Engineer: The target is a DNA base-flipping protein from Pseudomonadota: MISPKTERQNLDEADAPDNTPEPNDPQIIDSFRQRVFHVVAAIPYGRVTTYGDIARLIGSPRAARQVGGVLKRLPEGSALPWYRVINRHGEISLIGEDYLRQKNALLAEGIEISPAGRIDLQQYRWQYS

The starting design is a nanobody: QVQLQESGGGLVQAGGSLRLSCAASGTLRNVLLMGWYRQAPGKEREFVAAIASDGGTYYADSVKGRFTISRDNAKNTVYLQMNSLKPEDTAVYYCAVIQYDSETRRLREYWGQGTQVTVSS

Predicted structure:
Amino acid sequence: MISPKTERQNLDEADAPDNTPEPNDPQIIDSFRQRVFHVVAAIPYGRVTTYGDIARLIGSPRAARQVGGVLKRLPEGSALPWYRVINRHGEISLIGEDYLRQKNALLAEGIEISPAGRIDLQQYRWQYS
Amino acid sequence: QVQLQESGGGLVQAGGSLRLSCAASGTLRNVLLMGWYRQAPGKEREFVAAIASDGGTYYADSVKGRFTISRDNAKNTVYLQMNSLKPEDTAVYYCAVIQYDSETRRLREYWGQGTQVTVSS
């Protein structure tokens, strides 16, 4: 659907240089990027998850920033429901036009967003079972 | 603990059709996604199509409009209907199942052994 092109600048200077789990076997499709795509494709309509949730599900619990990077690089018009991924505070991390695109996609699925811009994770968080 | 058996591959002329099947067996709780990937000689394995547990479907751009993924929940089987086949569709096609493992709270990925599709010009 809509790919995130612009992301809020993150002042977290934890550019930990080795935090990315890297599959070193090119003969499997189990690269970090592909694992992120598998999780995102599985998020149900009307539910959300967080960058940290995805990182934990794929066995790389410290890689939430790298998950965001994978989603930022999706081609425009991607059918993956990248917009169902938000930050741990229940907020959209994108800015400008990308913020509005994600917000409108979530509203179209019946997900409520408060006037402060927050999504109630207790209500909308994907629970996997 | 999930076993996958692909079938339906073969040799077909360009413009033809094939239907791939992937039967899943074993412990099938919390299956989140079933899908197809393919690998041509000398190339990386690439995504083809997937169907999520809620029925959502996803396709690679190269196959949109020609391929259709579907699922029969009663048989735990996923299908890939491949129409208007082209020589560039020649590849080994692999079935994949993505399952949530509640004990580890992680995803598990299971792969079939693959089925060959060859499209002659």

How does it sit?

Analyst: Every structure and binding effect here comes from computation rather than measurement. Numbering runs sequentially along each chain, without an antibody scheme. Binder L33, Y37, I98 and E109 surround H38 on a target helix. CDR3 also covers target V39 and L57, while CDR2 reaches target A41, P44 and Y45. This design is our reference until another ranks higher.

Engineer: Binder R106, in CDR3, rests against target G59. What does R106K do?

Analyst: Predicted affinity is about the same, so the reference stays. The pose shifts, but lysine still meets G59, suggesting that either long, positive side chain serves.

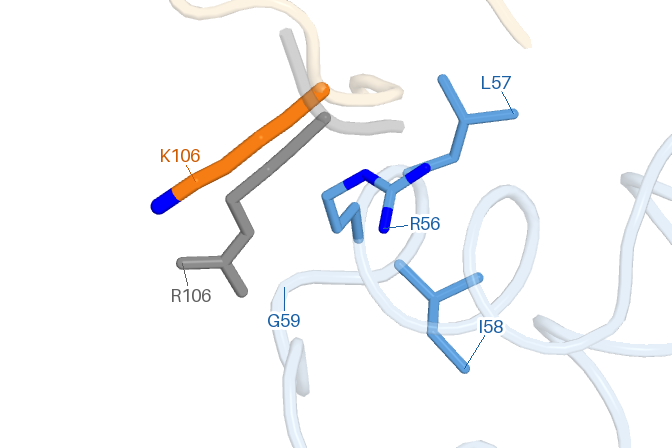
R106K near target R56, L57, I58 and G59, with the old side chain gray, the new orange and target residues blue. In every panel, a dashed line is a polar contact in that particular model; the text counts only contacts that most of the models share.

Engineer: And I98T, in CDR3, where isoleucine lies against target H38?

Analyst: Predicted affinity falls sharply, and no reliable pose emerges. Threonine is smaller and more polar, so it probably gives the histidine ring too little hydrophobic cover.

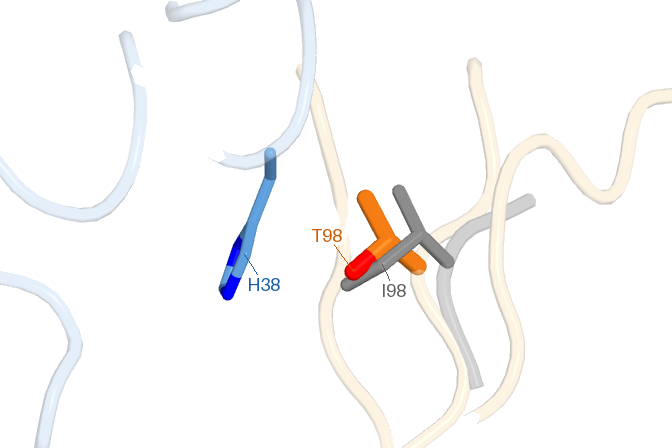
I98T overlaid on the earlier pose, beside target H38.

Engineer: What about L33N/R105Y? In CDR1, L33 contacts target H38 and A41; in CDR3, R105 grazes target R56 and L57.

Analyst: The design ranks far lower and cannot be placed with confidence. Putting a polar amide into a nonpolar contact is a plausible cause, though either replacement could be responsible.

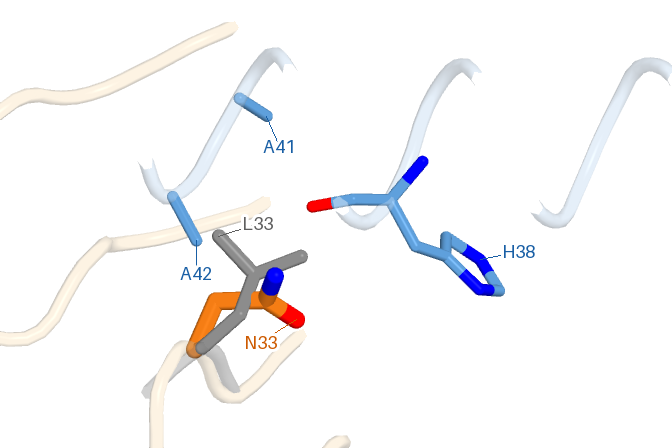
L33N overlaid on the earlier pose, near target H38, A41 and A42.

Engineer: Y100F removes the hydroxyl from a CDR3 ring touching target L57 and Y128. Does that matter?

Analyst: The modelled interaction is essentially unchanged, and the reference keeps tyrosine. Phenylalanine makes both contacts, so the ring appears to do the work.

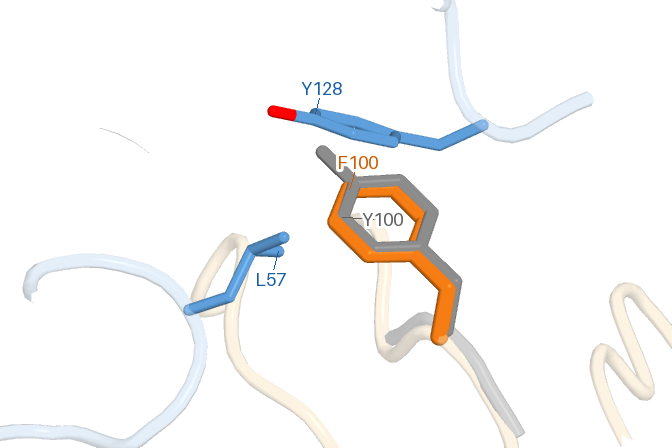
Y100F beside target L57 and Y128.

Engineer: Take L32Y/L107G. In CDR1, L32 touches target W126. In CDR3, L107 meets target V39 and L57, with a backbone-to-backbone hydrogen bond to L57.

Analyst: The modelled interaction gets much weaker, leaving the pose uncertain. Glycine removes a hydrophobic side chain and may loosen the bonded backbone, while tyrosine could crowd W126. Their effects cannot be separated.

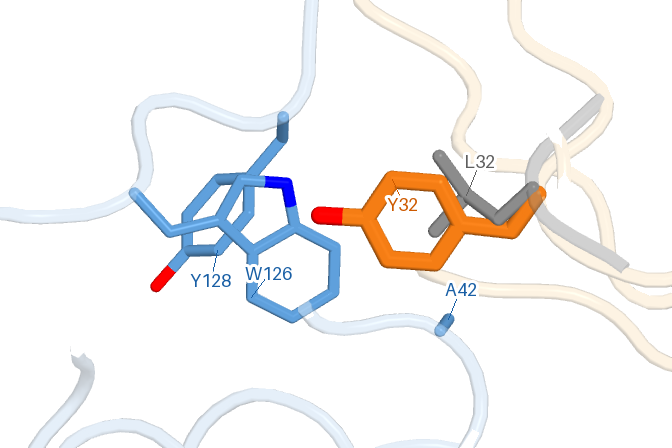
L32Y overlaid on the earlier pose, near target A42, W126 and Y128.

Engineer: How does N30L/I98Q fare? N30, in CDR1, brushes target Y128 and S129, and binder I98 contacts target H38.

Analyst: It ranks far lower, with no dependable pose. As with threonine, a polar residue at 98 looks suspect, although N30L may contribute.

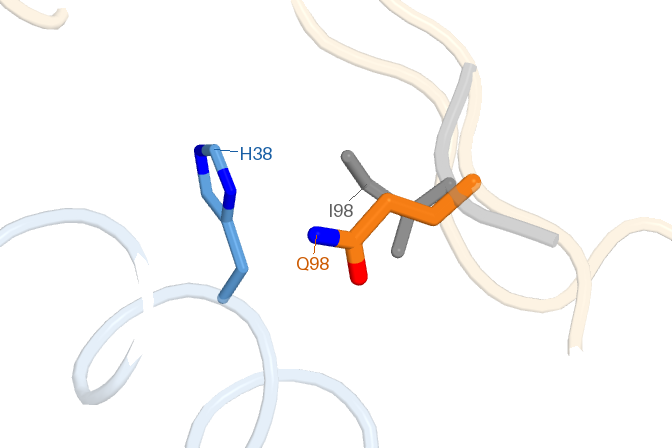
I98Q overlaid on the earlier pose, beside target H38.

Engineer: L33I swaps the leucine on target H38 and A41 for its isomer. What follows?

Analyst: A large fall in predicted affinity. Isoleucine touches target A41 and A42 but leaves H38. Binder E109 gains a salt bridge to target R35 but loses its hydrogen bond to H38, and binder D54 loses its bond to the target Y45 backbone. Branching nearer the backbone seems to upset the surrounding fit.

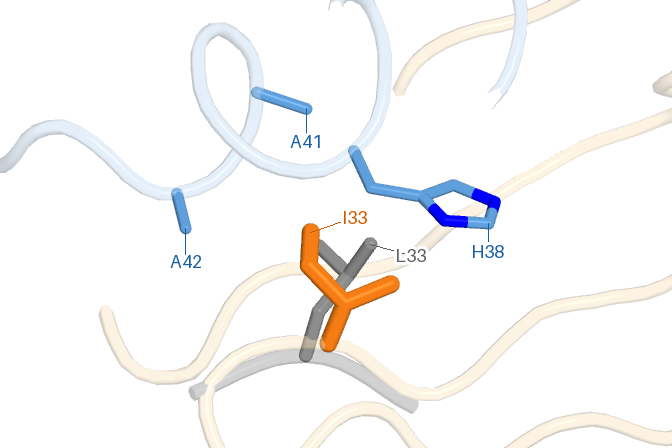
L33I with target H38, A41 and A42.

Engineer: What about N30R, at that glancing contact with target Y128 and S129?

Analyst: The ranking hardly moves, so the reference stands. Arginine only skims Y128, consistent with a peripheral position. Elsewhere, binder E44 comes near target D30, a like charge.

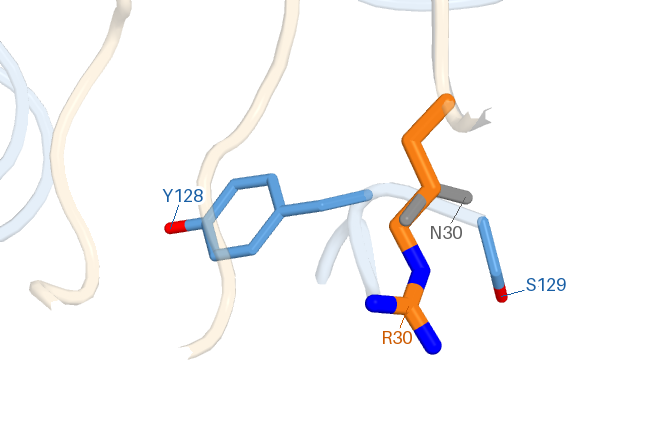
N30R beside target Y128 and S129.

Engineer: Y100W enlarges the ring against target L57 and Y128. What happens?

Analyst: Predicted affinity falls steeply, and the binder has no trustworthy placement. Since tyrosine and phenylalanine both serve, tryptophan's double ring is probably too bulky.

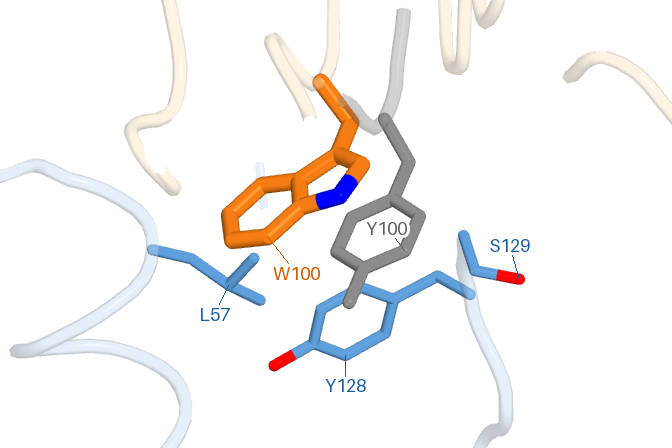
Y100W with target L57, Y128 and S129.

Engineer: L33Y/L107M changes the leucine on target H38 and A41 and the one on target V39 and L57. How does it rank?

Analyst: Far lower, without a pose reliable enough to read. Position 33 is already sensitive to shape, making tyrosine a suspect, but the longer, flexible methionine may also fit poorly.

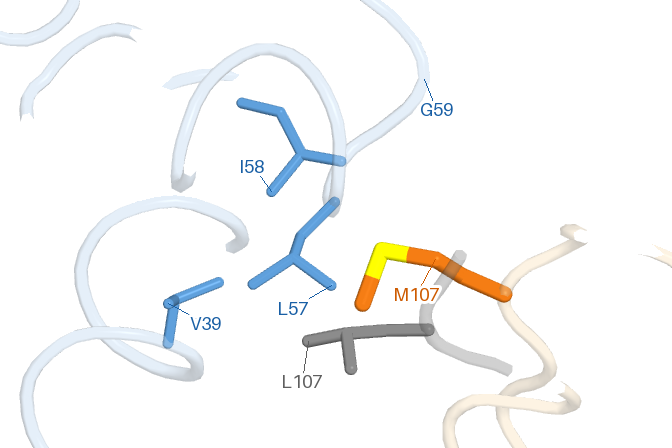
L107M overlaid on the earlier pose, near target V39, L57, I58 and G59.

Engineer: And D54M/L107Y? D54, in CDR2, touches target P44 and hydrogen-bonds to the target Y45 backbone; binder L107 lies against target V39 and L57.

Analyst: The modelled interaction gets far weaker, and the placement is unresolved. Methionine cannot reproduce aspartate's hydrogen bonding, and tyrosine may overfill the space at 107. Either could account for it.

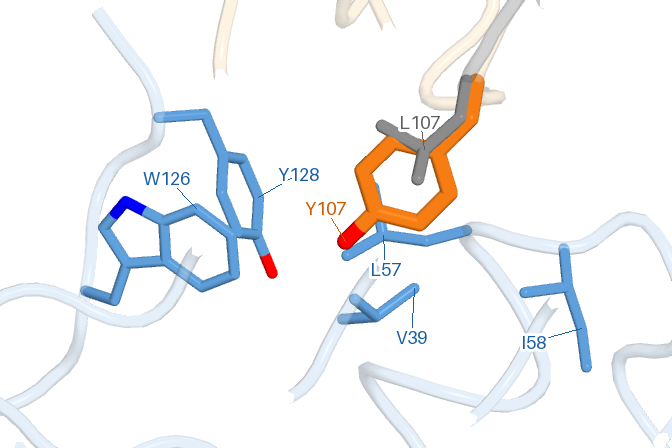
L107Y overlaid on the earlier pose, near target V39, L57, I58, W126 and Y128.

Engineer: L107V shortens that side chain on target V39 and L57. What does it do?

Analyst: Predicted affinity rises, and this design becomes the reference. In a shifted pose, valine keeps both contacts and the backbone bond, and adds target I58. A compact hydrophobic residue probably lets the loop settle more snugly.

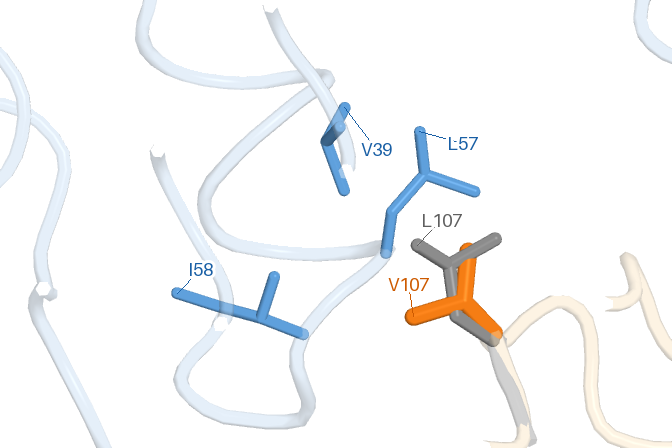
L107V with target V39, L57 and I58.

Engineer: Consider S53R/I98L. S53, in CDR2, has no steady partner, and binder I98 touches target H38.

Analyst: The design ranks higher and becomes the reference, with L107V carried along. R53 hydrogen-bonds to the target Y128 backbone, and L98 contacts target V39 as well as H38. As the pose shifts, binder Y58 leaves target A79 and trades its bond to the target A41 backbone for one to target R84. Arginine's reach and leucine's wider hydrophobic contact may both help; neither is isolated.

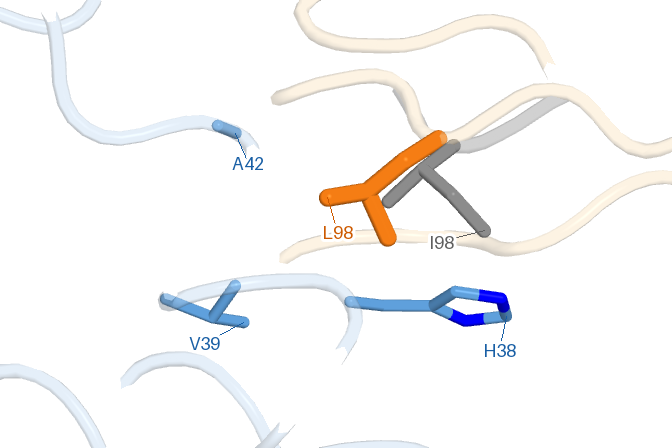
I98L with target H38, V39 and A42.

Engineer: Binder L33 now touches target H38, A41 and A42. What about L33F?

Analyst: The modelled interaction gets much weaker. Phenylalanine keeps H38 and A41 and loses A42, a change that hardly explains so large a drop. Together with the other replacements here, it suggests a need for leucine's particular shape.

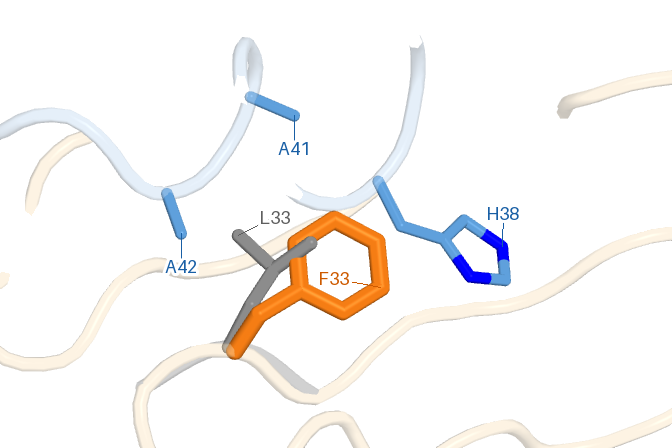
L33F near target H38, A41 and A42, with the old binder overlaid on the new pose.

Engineer: How about A52L/R106W? A52, in CDR2, lightly touches target A41 and A42, while binder R106 rests on target G59.

Analyst: Predicted affinity falls a long way. Leucine meets A42, tryptophan keeps G59, and the pose shifts. Binder L32 gains target Y128, but binder L33 loses target H38, and binder D54 loses target P44 and Y45. Added bulk at either site may push the binder off these contacts.

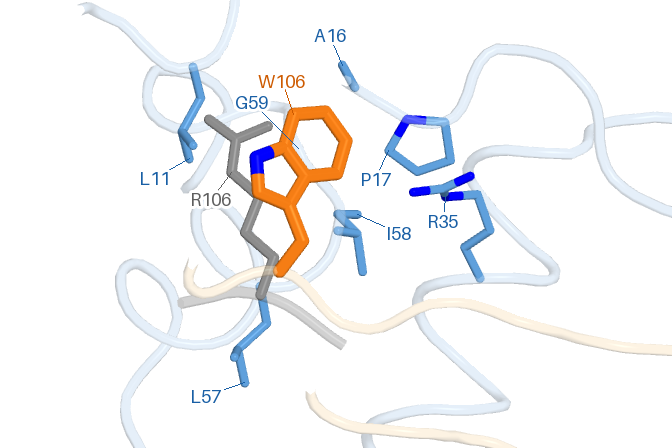
R106W near target residues including R35, L57, I58 and G59, with the old binder overlaid on the new pose.

Engineer: Take V107W/E109N, both in CDR3. V107 contacts target V39, L57 and I58; E109 lies against target H38 and hydrogen-bonds to it.

Analyst: This ranks far below the reference, and no convincing pose appears. Tryptophan may be too large where valine fits, and the shorter, neutral asparagine may miss H38. Their shares are unknown.

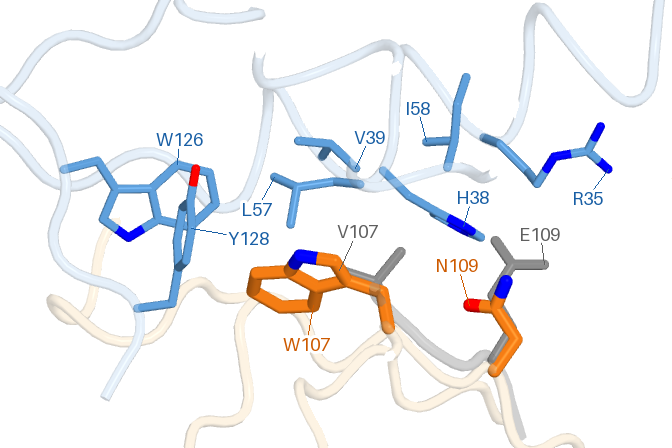
V107W/E109N overlaid on the earlier pose, near target residues including H38, V39, L57 and I58.

Engineer: And Y58F/R105D? Y58, in CDR2, touches target A41 and P81 and hydrogen-bonds to target R84; binder R105 grazes target R56 and L57.

Analyst: Predicted affinity stays about level, so the reference is kept. Phenylalanine retains the packing without the R84 bond, while aspartate meets R56 in a salt bridge. The gain may offset the loss, or both may matter little.

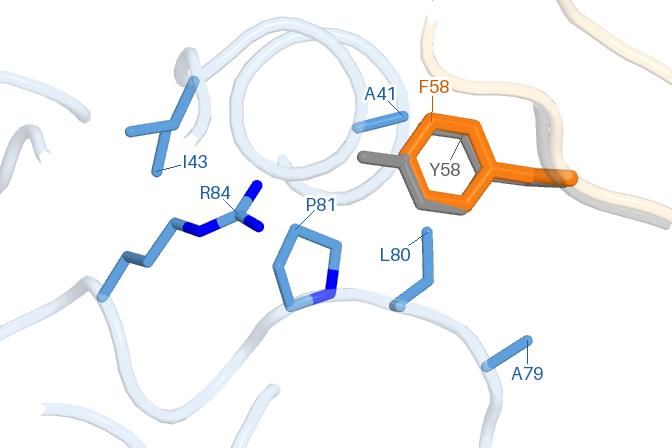
Y58F near target residues including A41, P81 and R84.

Engineer: Which design is best overall?

Analyst: S53R/I98L/L107V, which ranks far higher than the start and has a confidently predicted interface: QVQLQESGGGLVQAGGSLRLSCAASGTLRNVLLMGWYRQAPGKEREFVAAIARDGGTYYADSVKGRFTISRDNAKNTVYLQMNSLKPEDTAVYYCAVLQYDSETRRVREYWGQGTQVTVSS

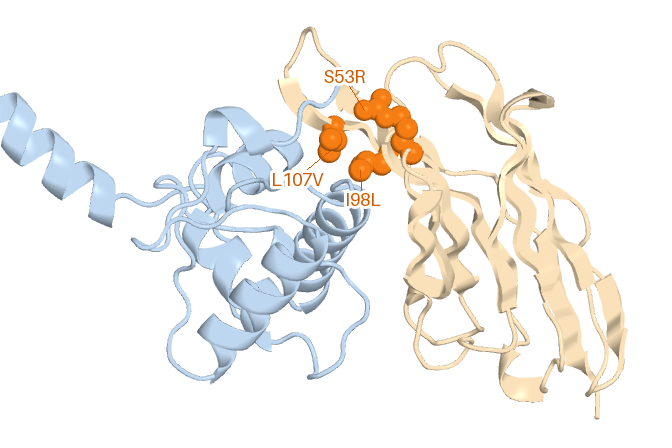
The final complex, target pale blue and binder pale orange, with side chains that differ from the start as orange spheres.

Engineer: So what does this target want from a binder?

Analyst: The predictions favor closely fitted aliphatic side chains over target H38, V39, A41, A42, L57 and I58: leucine at binder positions 33 and 98, and valine at 107, whose backbone bonds to target L57. Binder position 100 suits a single aromatic ring, with or without a hydroxyl.

Hydrogen bonds surround that core, from binder Y37 and E109 to target H38, and from binder R53 and D54 to the target backbone at Y128 and Y45, respectively. Their individual worth is unresolved, and R53 and L98 are favored only as a pair. Binder positions 30, 58, 105 and 106 tolerate some change.

The predictions argue against isoleucine or phenylalanine at binder position 33, a polar residue at 98 and tryptophan at 100. Less certainly, since the evidence comes from paired replacements, they also discourage glycine or large side chains at 107 and extra bulk at 52 or 106.